Practice Problems in Binder Design: A Four-Stranded Minibinder on a Bacterial Cupin

The target is a bacterial cupin type-1 domain-containing protein.

Target sequence: MNSLPGVDRTIKVVDIGPENFAIGVIHRGASAAAGGGGAAARGAGAGGGAGRGAGAGTAAAPAAPCGEQSTAPPSGSTPGMIAHDQQTEGYLIISGGGTLVTGGKIVNGRKSAPEAEVTRVLNGPSCSGPAVGADVVKRVVKTGDIIIIPAGVPHGWTDIGDHVDYLSFRPSARVLEAGYTNPALKK

Starting binder sequence: LSNRPGGKPMISKPSLDGDRIAIDVVQYPNPDDPNLTDYEVEFILRRADDPDFEKRVPLEFTLR

Here is the predicted structure of the unmutated complex.
């Protein structure tokens, strides 16, 4: 994939027998360049192609609610989180670093648009919003680190000084058929 | 993977599924733009229920 920055995408899907295995490449720019308001304004997968797809494209129709609902604004929440309903993923950090945030429960979330490109080709059905709870963990990650994010676990990024690049691998992909190769992938 | 000079290799075996996923990454400076990095990556996938299964998945891409 010869794309310049900010592309979150599934780049190859292979058949491994009982299931498909999907591999994505993600680049995230510095947090100050993320457009303010944290990753929630662009989704937890924000920064790469997902801004209009992560719910912005459904702003013309109300996005379905998800997560816990509360009439009071959450205090002490971590904004910009996303949880994928059906996809466990691993990250391998290949360049740069930042603070990865995992855990908690999303409050007053909005469901990903089923028609959005990022939903169809990367994340599947997902819930985005602020997360709360004592089990929210912030962890500085760097090149060589591996992070496993089970399905349903909120996650997001903060404090990216310059960039972070990582491979996303999903042992039970649901969004594309085996044999898919992104046409931008460098051969 | 290629034998292109100047590569910086990294090998990872994620604990998801034990030793069934291995990831080889080699980084190269891009010769045309110093802000770009070329990657050669290979996933090596195995199954616990079939010890003869192995699938190698090569990838190449360039990132800023």
């Amino acid at each position: 994939m010869n794309s310049l920055p900010g592309v979150d995408r599934t780049i190859k899907v292979v058949d491994i027998g009982p299931e498909n295995f999907a591999i994505g490449v993600i680049h995230r720019g510095a947090s100050a360049a993320a457009g303010g308001g944290g990753a929630a304004a662009r989704g937890a997968g924000a920064g790469g192609g997902a801004g209009r797809g992560a719910g912005a494209g459904t702003a013309a129709a109300p996005a379905a609610p998800c997560g816990e609902q509360s009439t009071a604004p959450p205090s002490g929440s971590t904004p910009g989180m996303i949880a994928h309903d059906q996809q466990t993923e691993g990250y391998l950090i290949i360049s740069g670093g930042g603070t990865l945030v995992t855990g908690g429960k999303i409050v007053n979330g909005r469901k990903s648009a089923p028609e959005a490109e990022v939903t169809r080709v990367l994340n599947g059905p997902s819930c985005s919003g602020p997360a709360v709870g004592a089990d929210v963990v912030k962890r500085v990650v760097k090149t060589g680190d591996i992070i496993i994010i089970p399905a349903g676990v909120p996650h997001g990024w903060t404090d990216i000084g310059d960039h972070v690049d990582y491979l996303s691998f999903r042992p039970s992909a649901r969004v594309l058929e085996a044999g898919y190769t992104n046409p931008a992938l460098k051969k | 993977l290629s034998n292109r000079p100047g590569g910086k290799p990294m090998i990872s075996k994620p604990s998801l599924d034990g030793d069934r996923i291995a990831i080889d990454v080699v980084q190269y400076p891009n010769p045309d733009d110093p802000n770009l990095t070329d990657y050669e990556v290979e996933f090596i996938l195995r199954r616990a229920d079939d010890p003869d299964f192995e699938k190698r998945v090569p990838l190449e891409f360039t990132l800023r």

Every structure and every outcome below comes from computation; none has been measured in a laboratory.

1. Q: The first mutant carries one edit, p.Lys8Asn, on binder strand 1. Lys8 has no steady contact with the target. Is the mutant predicted to become less sticky toward the target?

A: No, it is predicted to become stickier, by a plain margin, so Asn8 is carried forward. Asn8 has no steady target contact either. The edit swaps a positive charge for a neutral polar group, but the contacts do not explain the gain.

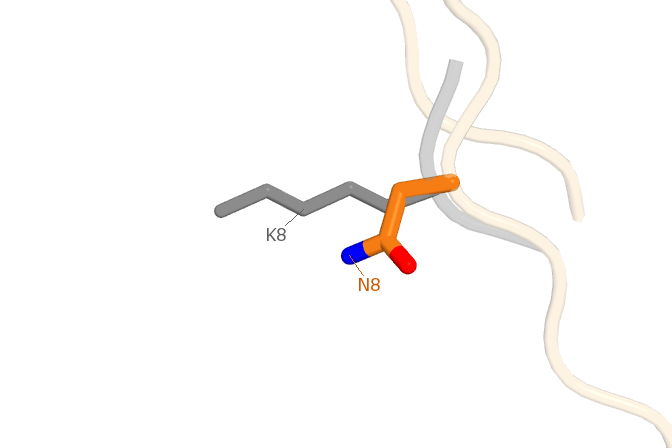
Close-up of p.Lys8Asn, with the old side chain in gray and the new one in orange; no target residue, which would be blue, is close enough to be drawn. Throughout, dashed lines are the polar contacts of just the one model drawn; the text follows the consensus of the predictions, so the two can differ.

2. Q: Next comes p.Leu45His, on binder strand 3. Leu45 packs against the target's Phe21. Would this edit strengthen the predicted grip on the target?

A: No, it is predicted to weaken the grip severely, and Leu45 stays. The model no longer places the mutant with confidence, so new contacts cannot be read. A likely reason is polarity: histidine is a poorer partner than leucine for a greasy aromatic ring.

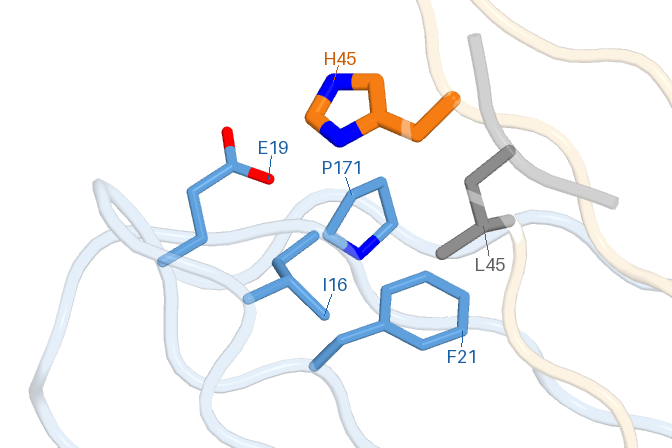
Close-up of p.Leu45His, with the target's Ile16, Glu19, Phe21 and Pro171.

3. Q: Two edits arrive together, p.Tyr39Ala on strand 3 and p.Val57Ala on strand 4. In the binder, Tyr39 packs on the target's Ile94, and Val57 on the target's Val14 and Ile23. I'm curious whether the pair is predicted to leave the target bound more firmly than the best design so far does.

A: No, far less firmly, so neither edit is kept. The mutant has no reliable predicted placement. Both edits shorten side chains that cover greasy target residues, and lost packing is the probable cause, though the pair cannot show which edit costs more.

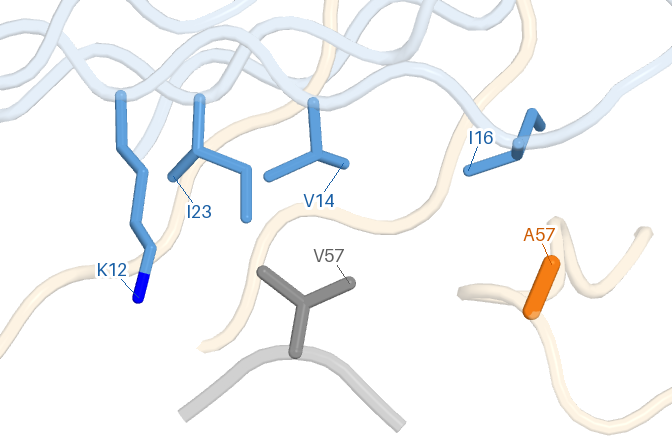
Close-up of p.Val57Ala, laid onto the earlier design's pose, with the target's Lys12, Val14, Ile16 and Ile23.

4. Q: This mutant combines p.Asp17Leu, in a binder loop, with p.Gln27Lys, on strand 2. Asp17 has no steady target contact, while the Gln27 side chain hydrogen-bonds to the backbone of the target's Ile94. What do the two edits do to the binder's predicted affinity for the target?

A: They raise it plainly, and both are carried forward. Lys27 keeps the hydrogen bond to the Ile94 backbone, and Leu17 only grazes the target's Ile148. Elsewhere, binder Phe61 gains packing on the target's Ile11, while Val57 loses Ile23. These mixed changes do not clearly explain the gain, and the credit cannot be divided.

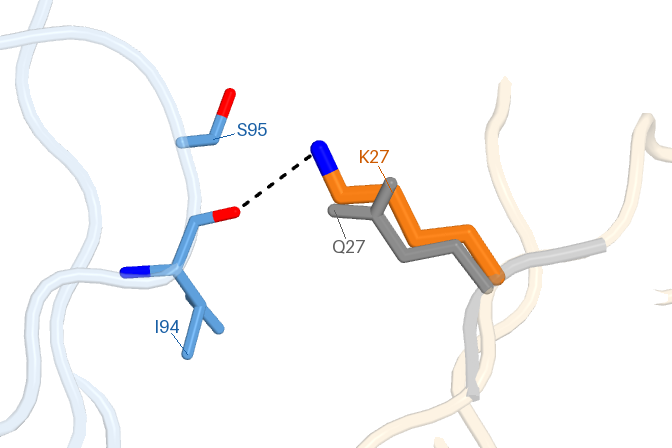
Close-up of p.Gln27Lys, with the target's Ile94 and Ser95.

5. Q: Strand 3 takes two edits, p.Leu45Ser and p.Arg47His. Leu45 packs on the target's Phe21; Arg47 packs on the target's Pro18, and its side chain hydrogen-bonds to the backbone of the target's Ile16. Is this mutant predicted to be less sticky toward the target?

A: Yes, far less sticky, so both original residues stay. Ser45 merely brushes the target's Ile16 and Glu19, and His47 keeps Pro18 but not the hydrogen bond. Serine is small and polar, so it probably covers Phe21 poorly, but the share of each edit is unknown.

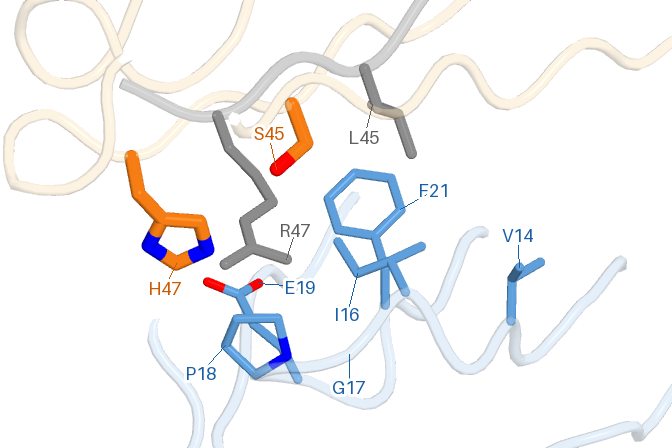
Close-up of p.Leu45Ser and p.Arg47His, with the target's Val14, Ile16, Gly17, Pro18, Glu19 and Phe21.

6. Q: The next pair is p.Pro14Leu on strand 1 and p.Ala22Glu on strand 2. In the best design so far, neither Pro14 nor Ala22 has a steady target contact. Would these edits strengthen how the binder is predicted to grip the target?

A: Yes, they are predicted to strengthen it plainly, and both are carried forward. Leu14 packs on the target's Ile146 and Phe169, a greasy match that may well help. Glu22 still has no steady target contact. Because the two edits come together, Leu14 cannot be given the credit alone.

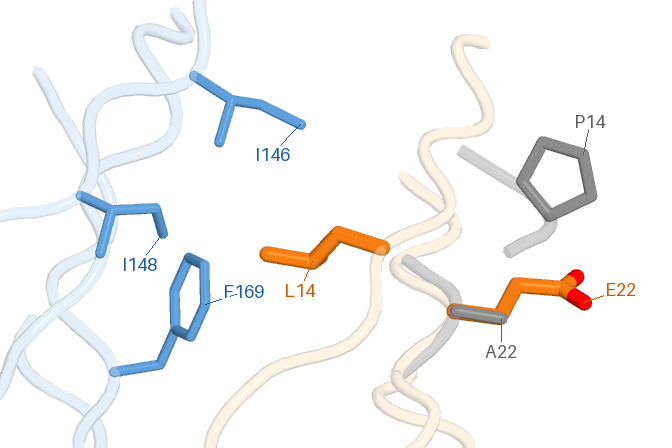
Close-up of p.Pro14Leu and p.Ala22Glu, with the old binder laid onto the new pose and the target's Ile146, Ile148 and Phe169.

7. Q: Now p.Arg47Met on strand 3 joins p.Val57Trp on strand 4. Arg47 packs on the target's Pro18 and now forms a salt bridge with its Glu19; Val57 packs on the target's Lys12, Val14 and Ile23. I'd like to know whether this mutant is predicted to hold the target more firmly than the best design so far.

A: No, far less firmly, and both edits are dropped. The model gives no trustworthy placement to read contacts from. Methionine has no charge to offer Glu19, and tryptophan is much bulkier than valine; either could be to blame.

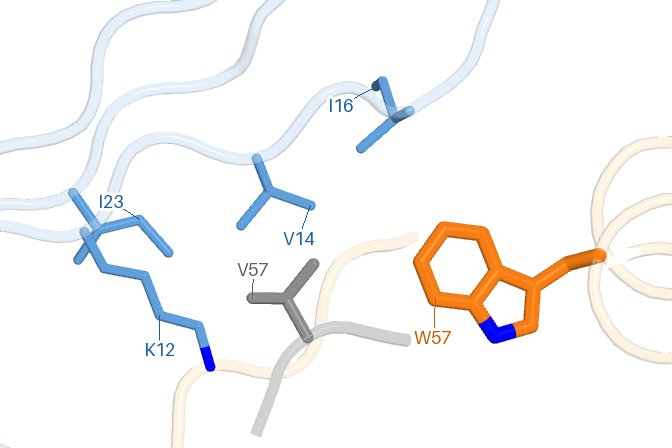
Close-up of p.Val57Trp, laid onto the earlier design's pose, with the target's Lys12, Val14, Ile16 and Ile23.

8. Q: Here p.Arg47Phe is tried alone. Arg47 packs on the target's Pro18 and forms a salt bridge with its Glu19. What does the edit do to the binder's predicted affinity for the target?

A: It lowers it greatly, so Arg47 stays. Phe47 packs on the target's Ile16, Pro18 and Glu19, so contact itself is not missing. What phenylalanine lacks is a polar or charged group to pair with Glu19, which is the likely problem. On strand 1, Met10 and Ser12 also lose their packing on the target's Leu92.

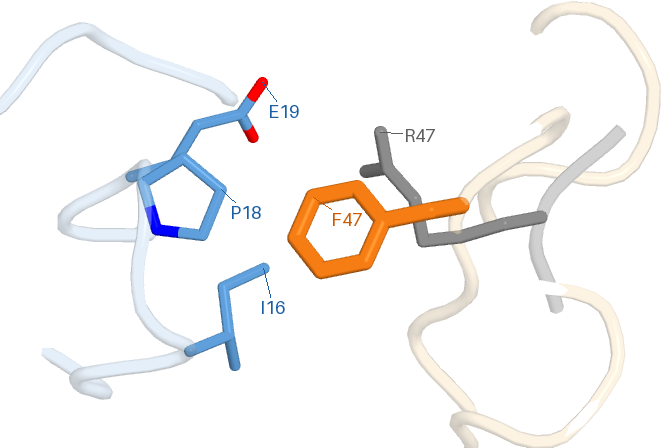
Close-up of p.Arg47Phe, with the target's Ile16, Pro18 and Glu19.

9. Q: Another aromatic, p.Arg47Tyr, is paired with p.Asp19Asn on strand 2. Arg47 has the same contacts as before, with the target's Pro18 and Glu19. The binder's Asp19 sits close to the target's Glu19, a pairing of like charges. Does this mutant become less sticky toward the target, by prediction?

A: No, it is predicted to be about equally sticky, and the best design so far is left unchanged. Tyr47 packs on the target's Pro18 and Glu19 and hydrogen-bonds to Glu19, which may make up for the lost salt bridge. Asn19 removes the like-charge pairing, so its effect is mixed into the result.

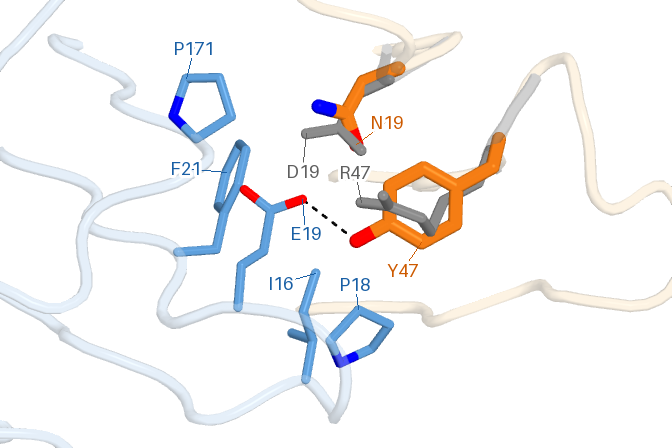
Close-up of p.Asp19Asn and p.Arg47Tyr, with the target's Ile16, Pro18, Glu19, Phe21 and Pro171.

10. Q: The edits are p.Ser12Met on strand 1 and p.Lys55Leu on strand 4. Ser12 packs on the target's Leu92, and Lys55 on its Ile16. Would they strengthen the binder's predicted grip on the target?

A: No, they are predicted to weaken it plainly, and neither is kept. Met12 packs on the target's Leu92 and Ile146, and Leu55 on its Val14, so both new side chains find greasy partners. Yet binder Phe43 loses the target's Phe21, and Met10 loses its Gly144. Such losses may outweigh the local gains, but the contacts do not settle it.

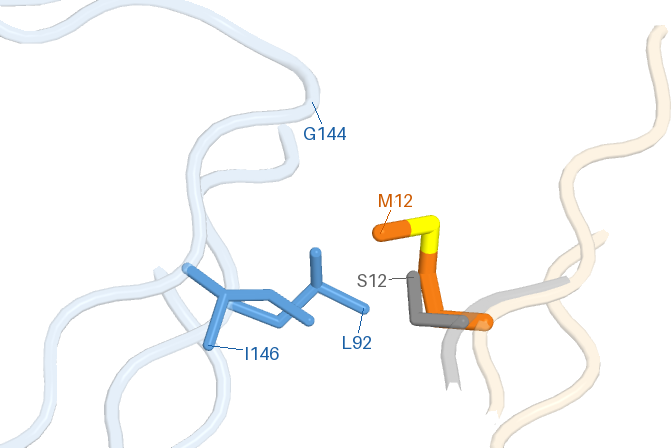
Close-up of p.Ser12Met, with the target's Leu92, Gly144 and Ile146.

11. Q: This mutant has p.Leu16Ala on strand 1 and p.Glu60Leu on strand 4. Leu16 packs on the target's Ile148 and Pro171. Glu60 forms a salt bridge with the target's Lys187, packs on its Lys186 and shares a backbone hydrogen bond with Lys186. I wonder whether the target is predicted to be bound more firmly than by the best design so far.

A: No, far less firmly, so both edits are rejected. Ala16 has no steady target contact, and Leu60 packs on the target's Met1 instead of its lysines. One edit removes greasy bulk and the other a favorable charge; both losses probably matter, in unknown proportion.

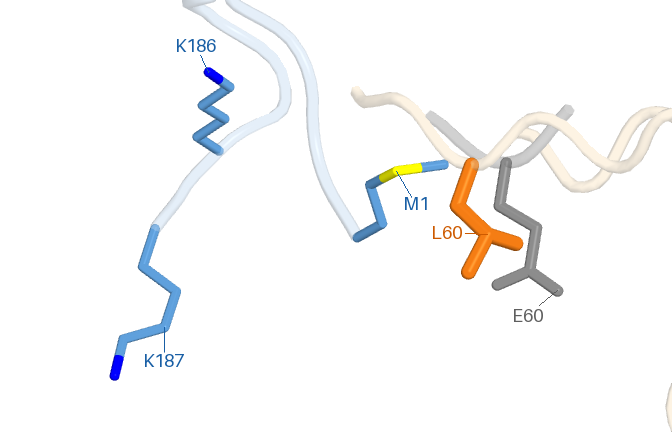
Close-up of p.Glu60Leu, with the target's Met1, Lys186 and Lys187.

12. Q: Consider p.Ser12Pro on strand 1 with p.Leu63Gln on strand 4. Ser12 packs on the target's Leu92; Leu63 packs on its Met1, Val25 and Asp165. What happens to the binder's predicted affinity for the target?

A: It drops greatly, and both edits are dropped with it. Pro12 has no steady target contact, while Gln63 only skims the target's Val25, His27 and Asp165. Glutamine's polar end is probably a poor substitute for leucine beside Met1 and Val25, but the proline may be equally at fault.

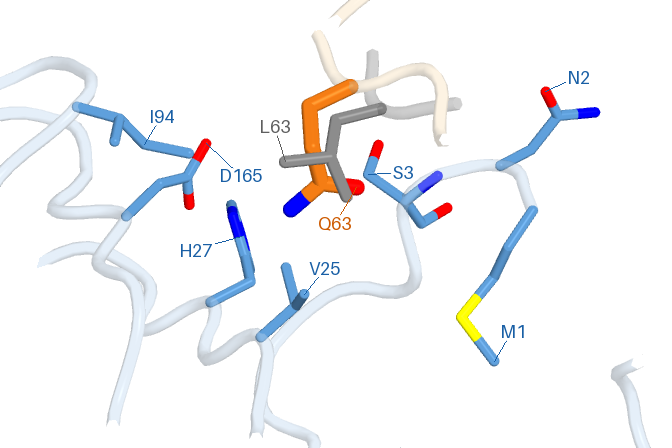
Close-up of p.Leu63Gln, with the target's Met1, Asn2, Ser3, Val25, His27, Ile94 and Asp165.

13. Q: Two conservative-looking edits follow, p.Lys27Arg on strand 2 and p.Pro58Val on strand 4. The Lys27 side chain hydrogen-bonds to the backbone of the target's Ile94, and the backbone of Pro58 hydrogen-bonds to the target's Lys12. Is the mutant predicted to be less sticky?

A: No, about equally sticky, so the best design so far stands. Arg27 loses the hydrogen bond and lightly touches the target's Ile94 and Ser95. Val58 keeps its backbone hydrogen bond to Lys12, and binder Thr62 gains one to the target's Lys186. That gain may offset the loss.

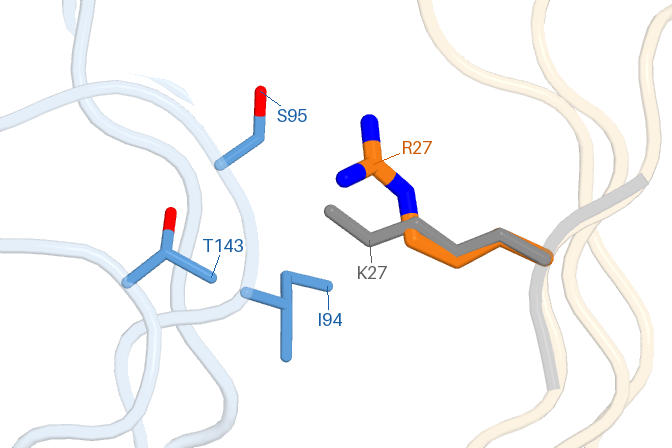
Close-up of p.Lys27Arg, with the target's Ile94, Ser95 and Thr143.

14. Q: On strand 4, p.Lys55Pro is combined with p.Thr62Ala. Lys55 packs on the target's Ile16, and Thr62 shares a backbone-to-backbone hydrogen bond with the target's Asn2. Would the pair strengthen the predicted grip?

A: No, binding is predicted to stay roughly where it was, and neither edit is adopted. Pro55 still packs on Ile16, which may be why little changes there. Ala62 only lightly touches Asn2, without the hydrogen bond, at no clear overall cost.

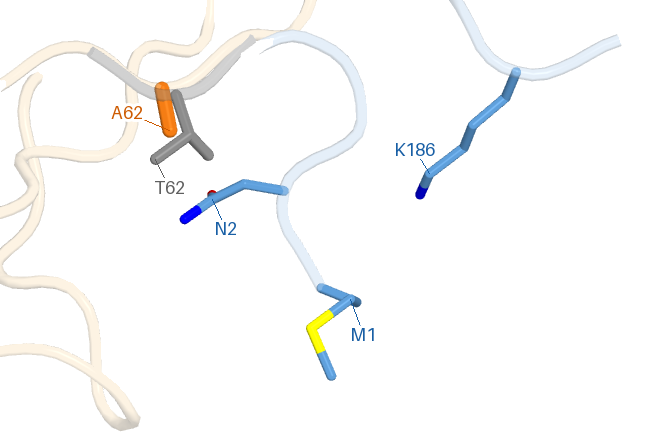
Close-up of p.Thr62Ala, with the target's Met1, Asn2 and Lys186.

15. Q: A single edit, p.Phe43His, falls on strand 3. Phe43 packs on four target residues: Phe21, Ile23, Leu167 and Phe169. Is the target predicted to be held more firmly than by the best design so far?

A: No, plainly less firmly, so Phe43 stays. His43 keeps the target's Ile23 and Phe169 but loses Phe21 and Leu167. Histidine is aromatic too, but smaller and more polar, which likely suits this greasy patch less well.

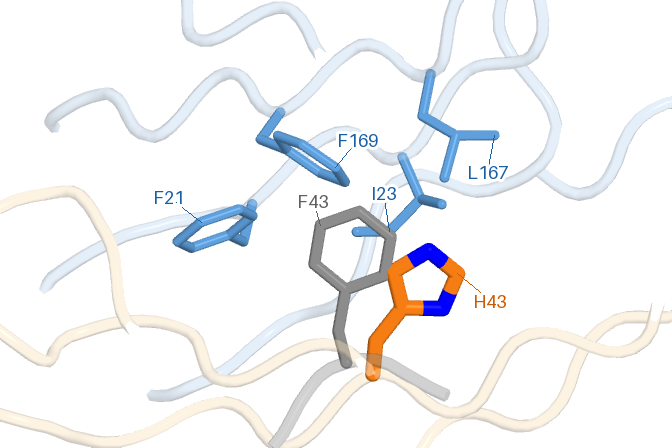
Close-up of p.Phe43His, with the target's Phe21, Ile23, Leu167 and Phe169.

16. Q: The edits are p.Arg47Ala on strand 3 and p.Phe61Tyr on strand 4. Arg47 packs on the target's Pro18 and forms a salt bridge with its Glu19; Phe61 packs on its Val25, Ile94, Leu167 and Leu185. What do they do to the binder's predicted affinity?

A: They lower it greatly, and both are discarded. No confident placement emerges, so the new contacts are unknown. Alanine cannot pair with Glu19, and tyrosine brings a polar hydroxyl to a greasy site; the pair leaves their shares unresolved.

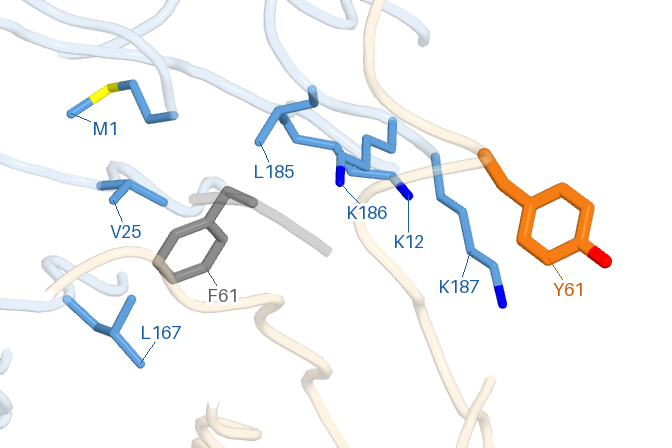
Close-up of p.Phe61Tyr, laid onto the earlier design's pose, with the target's Met1, Lys12, Val25, Leu167, Leu185, Lys186 and Lys187.

17. Q: Next are p.Met10Tyr on strand 1 and p.Glu60Asp on strand 4. Met10 packs on the target's Leu92, Ile94 and Gly144. Glu60 has its salt bridge to the target's Lys187, plus packing and a backbone hydrogen bond with Lys186. Does this mutant become less sticky, by prediction?

A: Yes, plainly less sticky, so neither edit is kept. Tyr10 retains only Leu92, and Asp60 just grazes the target's Leu185. Aspartate has the same charge as glutamate but a shorter side chain, which may cost it the lysine, though Tyr10 may share the blame.

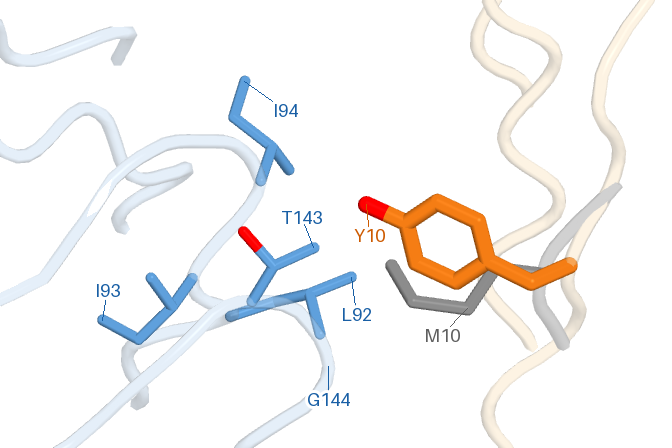
Close-up of p.Met10Tyr, with the target's Leu92, Ile93, Ile94, Thr143 and Gly144.

18. Q: Last is p.Arg64Gln, in the loop at the binder's end. Arg64 only lightly touches the target's Asp165. Would this edit strengthen the binder's predicted grip?

A: No, binding is predicted to hold about steady, and Arg64 stays. Gln64 touches Asp165 just as lightly. With so little contact before or after, losing the positive charge probably matters little.

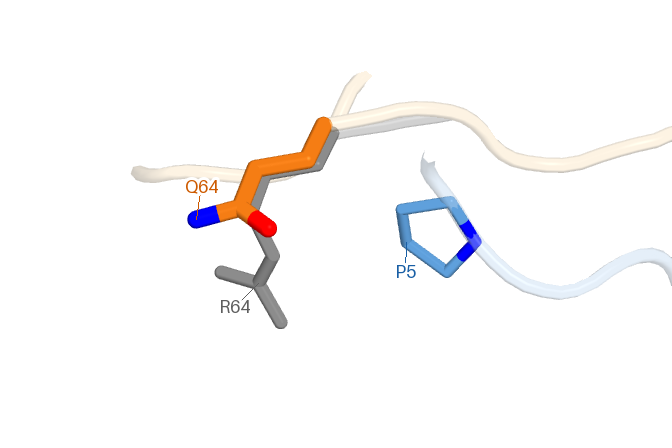
Close-up of p.Arg64Gln, with the target's Pro5.

The overall best is therefore the mutant from problem 6, which carries p.Lys8Asn, p.Pro14Leu, p.Asp17Leu, p.Ala22Glu and p.Gln27Lys. It is predicted to bind far better than the starting design.

Final binder sequence: LSNRPGGNPMISKLSLLGDRIEIDVVKYPNPDDPNLTDYEVEFILRRADDPDFEKRVPLEFTLR

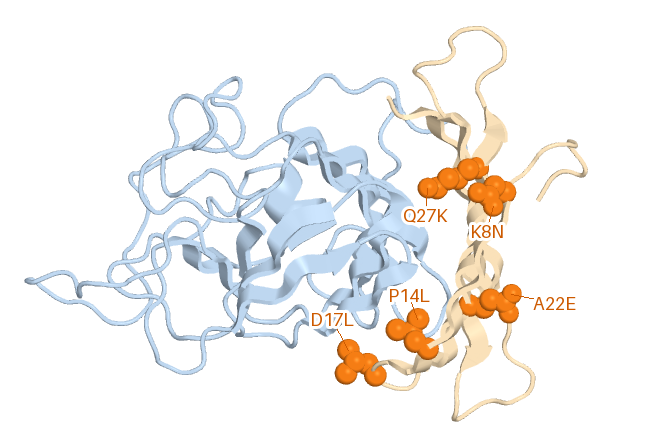
The whole final complex, with the target in pale blue, the binder in pale orange, and the side chains that differ from the start shown as orange spheres.

What does this target want from a binder? The predictions favor a greasy core across the strands. Phe43 and Leu45 have the clearest support, since replacing either one alone with histidine is costly. Leu14, Leu16, Val57, Phe61 and Leu63 fit the same picture, but their evidence comes from paired edits.

Position 47 wants a side chain that can pair with the target's Glu19. Arginine does so, and tyrosine holds level alongside p.Asp19Asn; phenylalanine alone fails badly, and histidine, methionine and alanine fail in pairs. At position 60, glutamate facing the target's Lys186 and Lys187 looks best, with leucine and aspartate both in losing pairs. Lysine suits position 27, though arginine holds level in a pair.

Avoid polar replacements in the greasy core, and do not assume that added packing means a better binder: Phe47 and Met12 both find partners in mutants predicted to be worse. Position 64 appears tolerant, and Asn8 helps for reasons the contacts do not show.